# Fitting a nanobody to an anti-anti-sigma factor

How do you cover an oily patch without stranding the polar groups around it? That was the problem posed by this anti-anti-sigma factor from Gammaproteobacteria. Its largely helical site mixed leucine, methionine and valine with serines and charged side chains, which need a partner if they lose their water.

Here is the target: MSVSHEYDKERDCLTLRLEDGFDFSIHRAFRDAYARQDFEPRSYVVDTGSTERIDSSALGMLMLLCERARAHQASIHLVNCSPALRNILRVAGFEKQITIN

And here is the starting nanobody: EVQLVESGGGLVQPGGSLRLSCAASGRTLSADFIGWYRQAPGKGRELVAGIVPRDDYTGYADSVKGRFTISRDNAKNTLYLQMNSLRPEDTAVYYCAFLFFRISSGSPDNEEYWGQGTLVTVSS

Predicted starting complex, target first:
Amino acid sequence: MSVSHEYDKERDCLTLRLEDGFDFSIHRAFRDAYARQDFEPRSYVVDTGSTERIDSSALGMLMLLCERARAHQASIHLVNCSPALRNILRVAGFEKQITIN
Amino acid sequence: EVQLVESGGGLVQPGGSLRLSCAASGRTLSADFIGWYRQAPGKGRELVAGIVPRDDYTGYADSVKGRFTISRDNAKNTLYLQMNSLRPEDTAVYYCAFLFFRISSGSPDNEEYWGQGTLVTVSS
Repeated sequence: MSVSHEYDKERDCLTLRLEDGFDFSIHRAFRDAYARQDFEPRSYVVDTGSTERIDSSALGMLMLLCERARAHQASIHLVNCSPALRNILRVAGFEKQITIN
Repeated sequence: EVQLVESGGGLVQPGGSLRLSCAASGRTLSADFIGWYRQAPGKGRELVAGIVPRDDYTGYADSVKGRFTISRDNAKNTLYLQMNSLRPEDTAVYYCAFLFFRISSGSPDNEEYWGQGTLVTVSS
């Protein structure tokens, strides 16, 4: 599975785990992981630690997640972020909308 | 090499509109991210609106959503920012950027191309 998800009821947190790539091939699975949920979590965690491929579609997917999170004032946290992905997000100006751990 | 020239800035009353243009020359077809940024006096540069060309996704900062529209004309190699319902807090120097990312092991060099900026002043 290219994207898995887990909801932590105690923290009100939805975690998206990327299993293979953070690229265009996962865009539908990525959206479905949060869009098919019938709850609005307080926070989203995107775990990129198992990704081997990254392209510019990662920025688009994060932009869409930010739009979803904005609608109910949720925070977004990116964890296990590679140096390359971190630099791309910093250069593109995403660090004000996403907490990068 | 990419050269970017912004234009369209100026002085405008609150509630007014401006359209910014960013004329691009050079190899712009493969940009990974294209965006408008702004820097207000005493503040850091912030993303205002962006396009991911591969997927044609657009996104906006919270402060401008619903008021600003980013667009592009690929035939003219031009990026636009339509700014409506302008507020004093939109006063800033606006920059366009074309970003090219190199995502490969051991080669961290990204290419960033920025314009010189165009000043937008919103004042009554």

Both chains are numbered sequentially, without an antibody numbering scheme. Every structure and effect here was computed rather than measured, and real binding may differ.

At the outset, the nanobody's F33, in CDR1, lay against target L59, M63, A92 and F94. CDR2 followed the target from D55 to L64, CDR3 covered I88, V91 and A92, and the framework reached the charged E67, R70 and K96. Each mutant was built from, and compared with, the best design so far, which I'll call the parent.

## CDR3 and the loops beside it

We begin with D32->E in CDR1 and L99->A in CDR3, which together came out far behind in the prediction. In the parent, D32 had rested on target S56, and L99 on target V91 and A92. The mutant could not be placed reliably. Alanine may have left a hydrophobic gap, but we cannot divide the blame between the swaps.

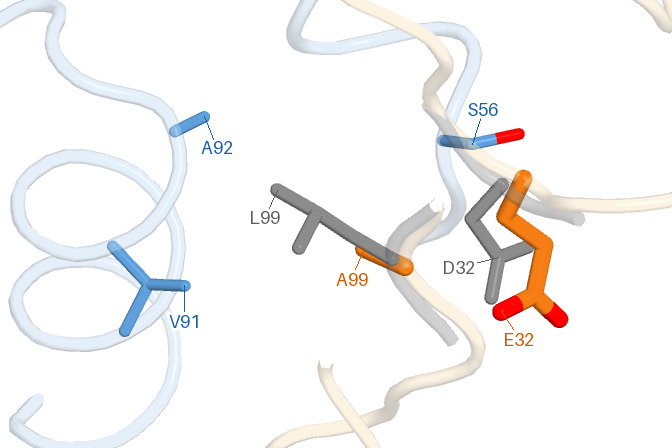
D32->E and L99->A, overlaid on the parent's pose near target S56, V91 and A92, with old side chains gray, new ones orange and target residues blue. Throughout, dashed lines are the polar contacts of just the one model drawn; the text follows the consensus of the predictions, so the two can differ.

With N110->V in CDR3, predicted binding was improved. Asparagine had only grazed target N87, I88 and V91, whereas valine settled against I88 and V91. A branched hydrocarbon probably suited these neighbours better than an amide did. Meanwhile, binder F101 traded target V91 for S56. This mutant became the parent.

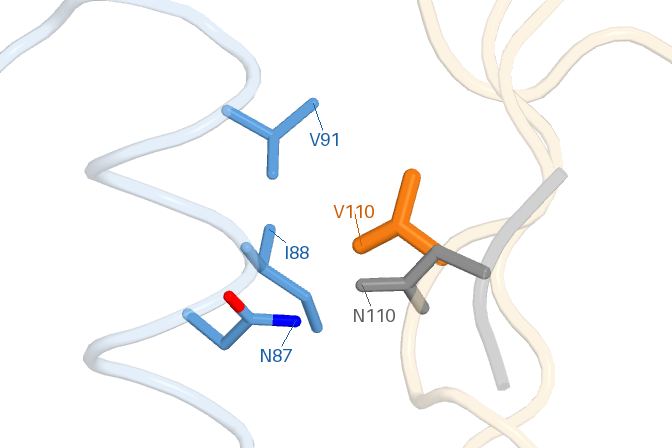
N110->V beside target N87, I88 and V91.

F101->I, also in CDR3, left predicted binding essentially unchanged. The ring had touched target D55, S56, L59 and I88. Isoleucine kept S56 and I88, while binder I103 lost target I54 and I88. A smaller hydrophobic group apparently sufficed, although the contacts alone would suggest a cost. The parent stayed.

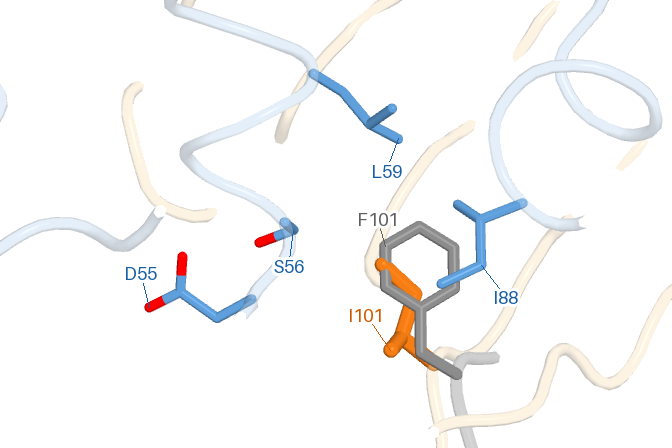
F101->I with target D55, S56, L59 and I88.

Over in CDR2, the predicted effect of V52->G was strongly negative. Valine had sat on target S56 and L59, and glycine held no lasting contact. The salt bridge from binder R54 to target D55 also disappeared. CDR3 gained backbone hydrogen bonds to target I54 and S56, but these seemingly could not offset lost packing and a more flexible loop.

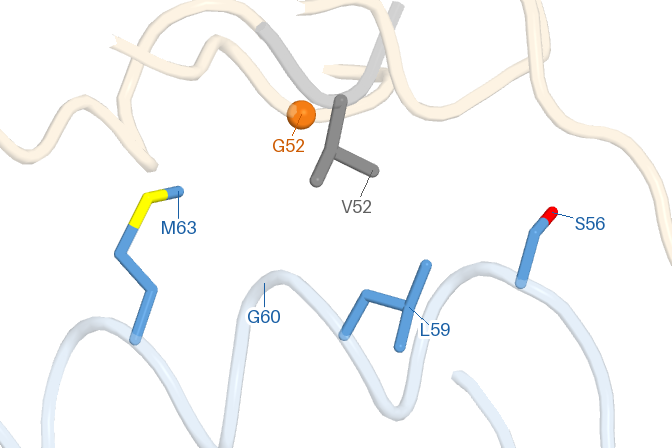
V52->G facing target S56, L59, G60 and M63.

Back in CDR3, F101->S greatly reduced predicted binding. No dependable pose emerged to show what became of the contacts with target D55, S56, L59 and I88. Recall that isoleucine was tolerated here: the position probably needed hydrophobic bulk, aromatic or otherwise, which a small polar serine could not supply.

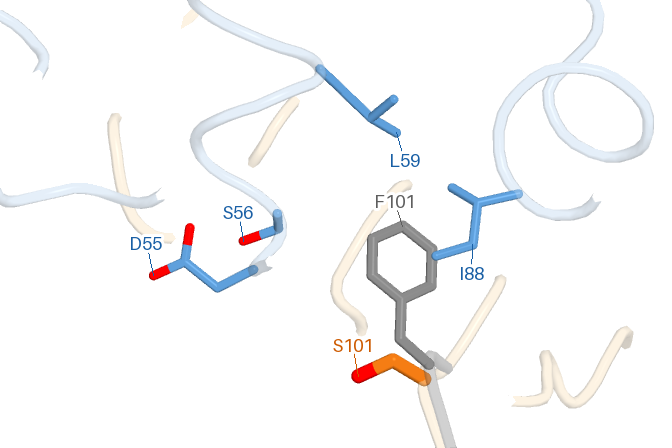
F101->S, overlaid on the parent's pose, with target D55, S56, L59 and I88.

The CDR3 mutant L99->F fell far behind the parent in the prediction. Leucine had reached both target V91 and A92, while phenylalanine reached only V91. Binder F101 also lost target S56, and binder V110 lost target I88. The larger, rigid ring may have pushed the loop out of its seat.

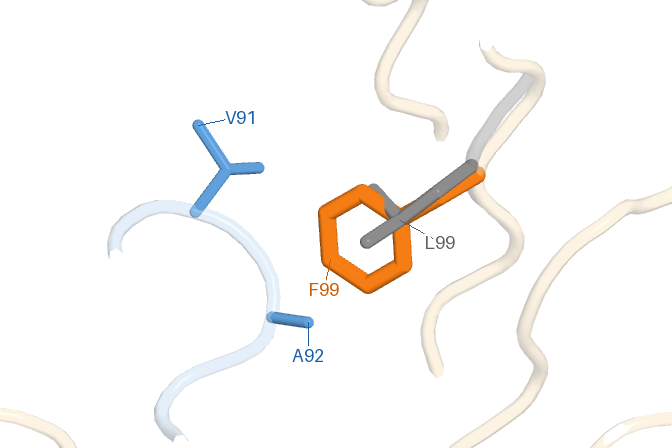
L99->F against target V91 and A92.

## CDR2 and the hydrophobic centre

Pairing R54->Y with Y57->S in CDR2 had a negative predicted effect. Tyrosine at 54 kept target F24 and added S57, but gave up arginine's salt bridge to target D55. At binder position 57, the old ring had lain on target M63 and L64 and hydrogen-bonded to E67, whereas serine merely brushed G60 and M63. Either loss could have mattered.

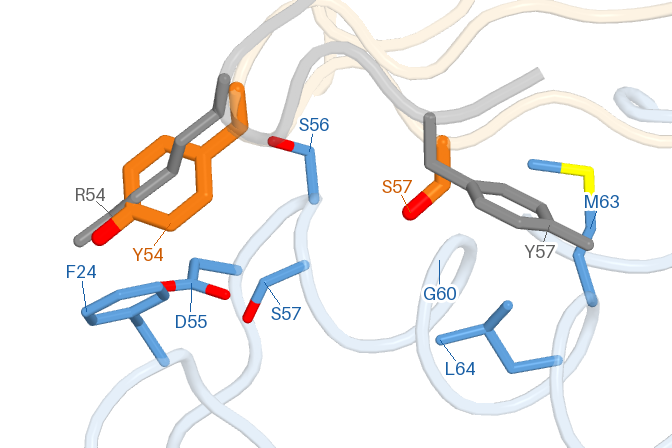
R54->Y and Y57->S among target F24, D55, S57, G60, M63 and L64.

For L99->E in CDR3, predicted binding was sharply reduced. Leucine's fit against target V91 and A92 gave way to an uncertain placement of the whole nanobody. Burying a carboxylate is costly, and those nonpolar side chains presumably offered nothing to compensate for it.

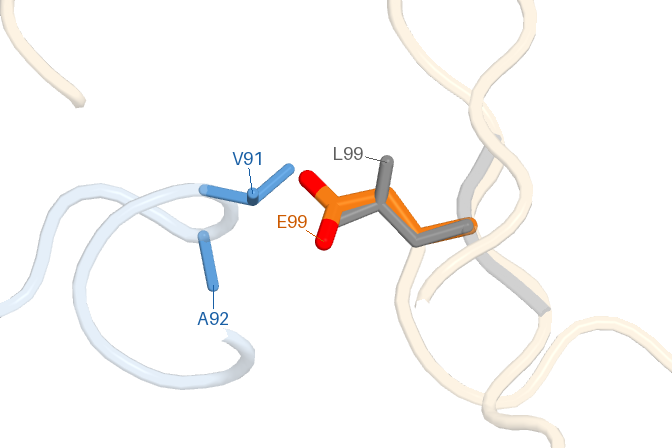
L99->E, overlaid on the parent's pose, near target V91 and A92.

V52->Y in CDR2 came out far behind in the prediction. Tyrosine kept target L59 and exchanged S56 for G60, while binder F33 lost target F94. Framework Y37 gained a hydrogen bond to the backbone of target V91. Taken with glycine, this suggests a space that needed filling but had little room for a ring.

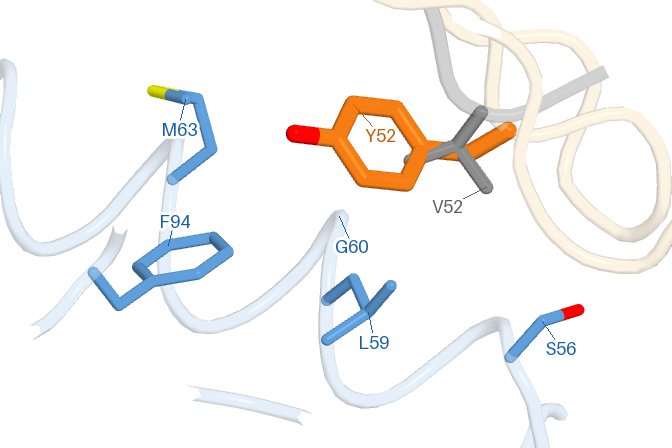
V52->Y with target S56, L59, G60, M63 and F94.

The single CDR2 swap R54->N reduced predicted binding. Arginine had leaned on target F24 and paired with target D55, but asparagine scarcely reached S56. Being shorter and neutral, it probably lacked both the reach and the charge that this edge of the site favored.

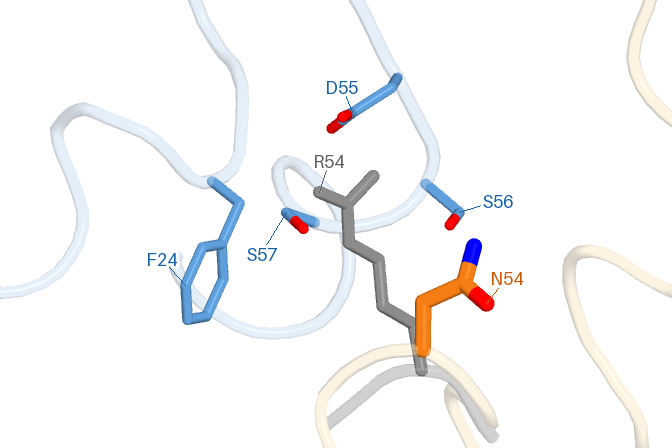
R54->N near target F24, D55, S56 and S57.

## Around the central patch

In CDR1, the predicted effect of D32->S was negative. Aspartate had rested against target S56, which serine hardly touched, and binder I103 shifted from target I88 to D55. The aspartate may have helped position the neighbouring CDR3 as well as making its own contact.

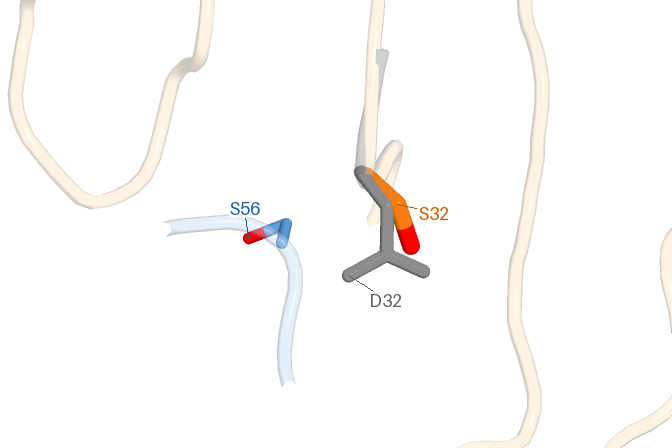
D32->S next to target S56.

D109->Y in CDR3 came out about level in the prediction. Aspartate had touched target A84, while tyrosine only skimmed N87. The ring apparently found no useful surface to cover at this margin, and the swap was not kept.

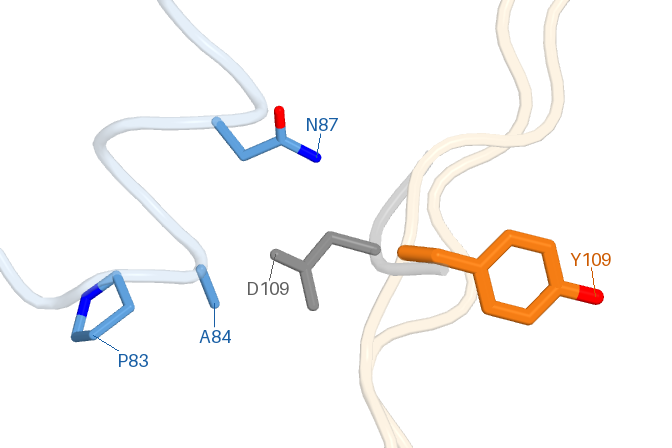
D109->Y alongside target P83, A84 and N87.

Predicted binding was reduced by G59->I in CDR2. Glycine had hardly met target M63, whereas isoleucine pressed on M63 and F94. However, binder V52 lost target L59, and framework L47 moved from target G93 to F94. Perhaps the added bulk disturbed packing that was worth more than the new contacts.

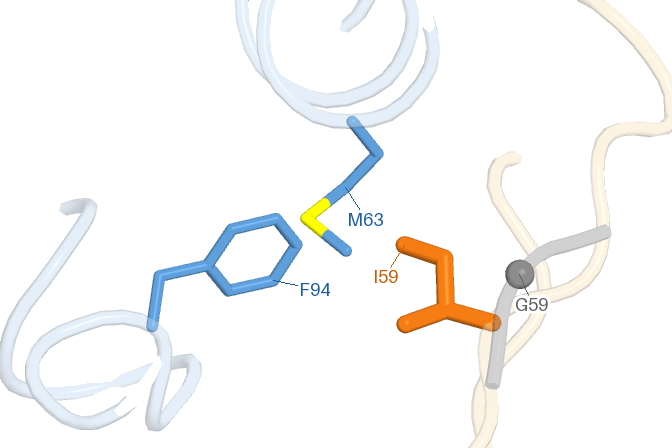
G59->I facing target M63 and F94.

F33->V in CDR1, combined with R54->N in CDR2, had a strongly negative predicted effect. F33 had spanned target L59, M63, A92 and F94, and R54 had engaged target F24 and D55. The mutant had no trustworthy pose. Since R54->N alone did less harm, shrinking the central ring probably added to the damage.

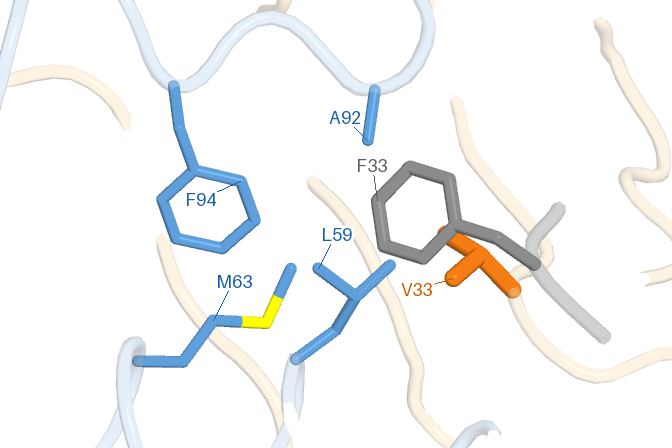
F33->V with target L59, M63, A92 and F94.

## CDR3 along the helix from A84 to A92

The mutant carrying L29->S in CDR1 and P108->S in CDR3 came out ahead in the prediction. Position 29 had no persistent target contact before or after. Neither had proline 108, but its replacement nestled against target A84 and I88, hydrogen-bonding to N87 and the backbone of A84.

Binder L47 and V52 also gained target F94 and M63, respectively. Serine offers a hydroxyl and a backbone NH that proline lacks, which makes position 108 a plausible explanation, though neither swap was tested alone. Both joined V110 in the new parent.

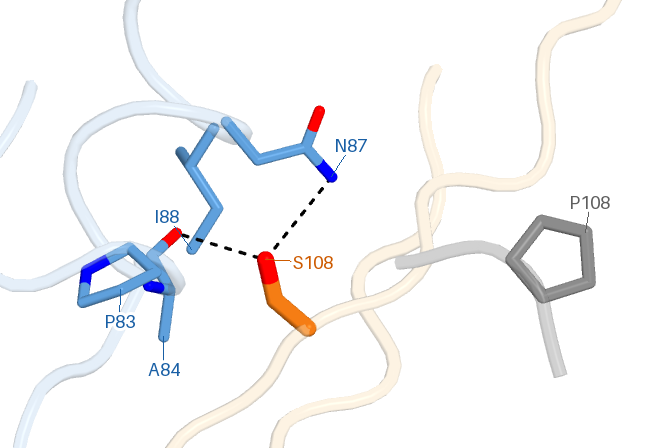
P108->S, with the old binder overlaid on the new pose, beside target P83, A84, N87 and I88.

With I103->P in CDR3, the predicted effect was negative. Isoleucine had bridged target I54 and I88, and proline held neither. Binder S108 also lost its hydrogen bond to the backbone of target A84. Proline's constrained backbone may have reshaped the loop, compounding the loss of hydrophobic packing.

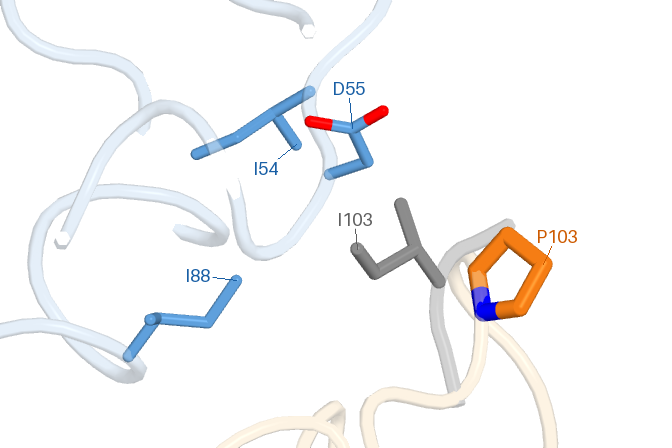
I103->P near target I54, D55 and I88.

L99->I in CDR3 left predicted binding greatly reduced. Isoleucine retained target V91 but lost A92. Further along, binder S108 and V110 both came away from target I88. Notice that these side chains are isomers: merely moving the branch seems to have unsettled the loop, so shape probably mattered as well as hydrophobicity.

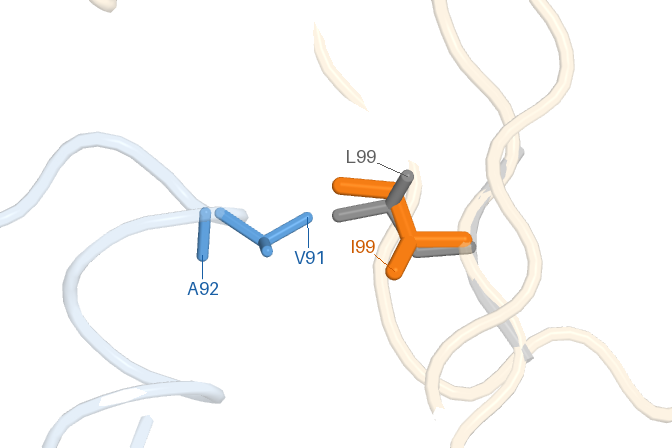
L99->I beside target V91 and A92.

## The flanks of CDR2 and CDR3

For Y57->I in CDR2, the predicted effect was positive. In this parent, tyrosine lay on target G60 and L64, and isoleucine did the same. Elsewhere, binder D55 gained packing and a hydrogen bond with target H27, while framework D62 lost its packing on target R70 but kept the salt bridge. The more compact side chain may have let CDR2 settle differently. This swap was carried forward.

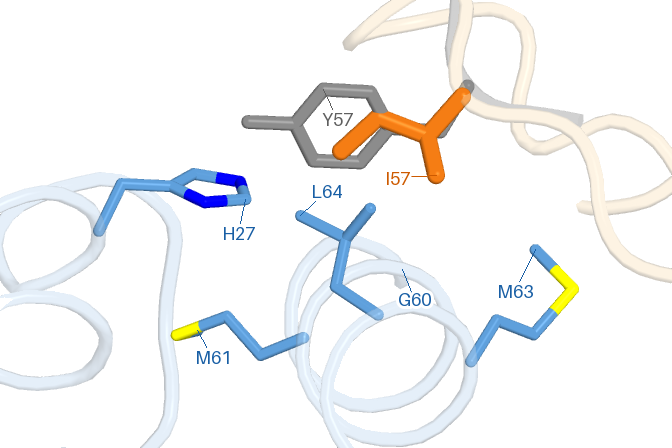
Y57->I with target H27, G60, M63 and L64.

R102->Y in CDR3 made no clear difference to predicted binding. Neither side chain kept in touch with the target, which probably explains why exchanging a charge for a ring mattered so little. The parent was retained.

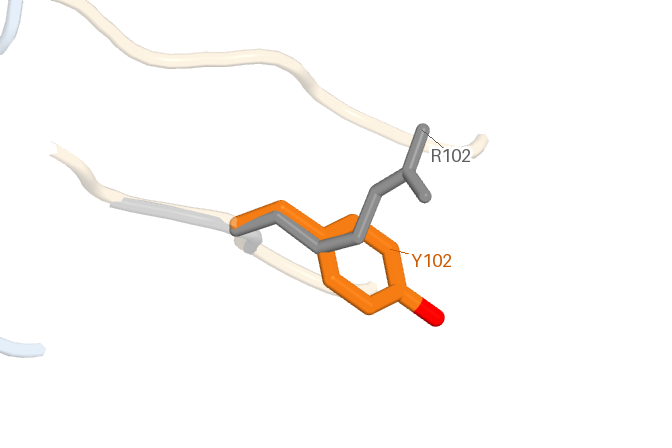
R102->Y, with no target residue near enough to be drawn.

## The whole interface

The best design carried L29->S, Y57->I, P108->S and N110->V. It came out far ahead of the start in the prediction, with a confidently modelled interface.

Here is its sequence: EVQLVESGGGLVQPGGSLRLSCAASGRTSSADFIGWYRQAPGKGRELVAGIVPRDDITGYADSVKGRFTISRDNAKNTLYLQMNSLRPEDTAVYYCAFLFFRISSGSSDVEEYWGQGTLVTVSS

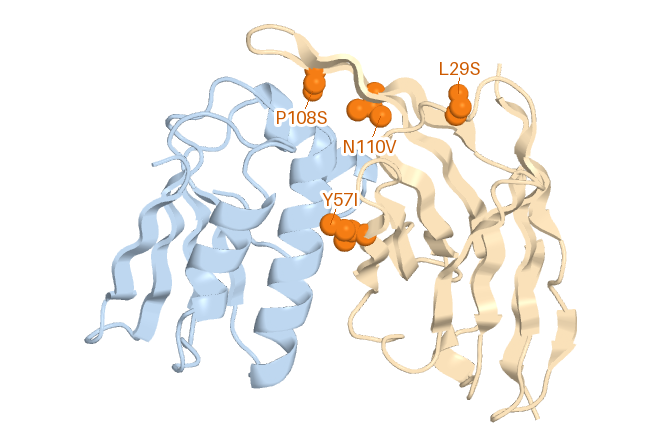
The final complex, with the target pale blue, the binder pale orange and side chains changed from the start as orange spheres.

So what did this target want? At the centre, the predictions favored closely fitted hydrophobic side chains on the binder: leucine at 99 against target V91 and A92, valine at 52 against target S56 and L59, and probably phenylalanine at 33. Around target I88, they favored phenylalanine or isoleucine at 101, isoleucine at 103 and valine at 110. Isoleucine at 57 suited target G60 and L64.

At the rim, they favored polar partners: binder R54 for target D55, binder D32 beside target S56, and possibly binder S108 for target A84 and N87. Binder D55 and the framework supplied further hydrogen bonds and salt bridges, although no swap tested them.

What they disfavored was any tested replacement of binder L99, glycine or tyrosine at 52, serine at 32 or 101, asparagine at 54, proline at 103 and isoleucine at 59. Tyrosine at 102 or 109 brought no clear gain. In short, the predictions favored preserving the shape of the core and refining the fit around its edges.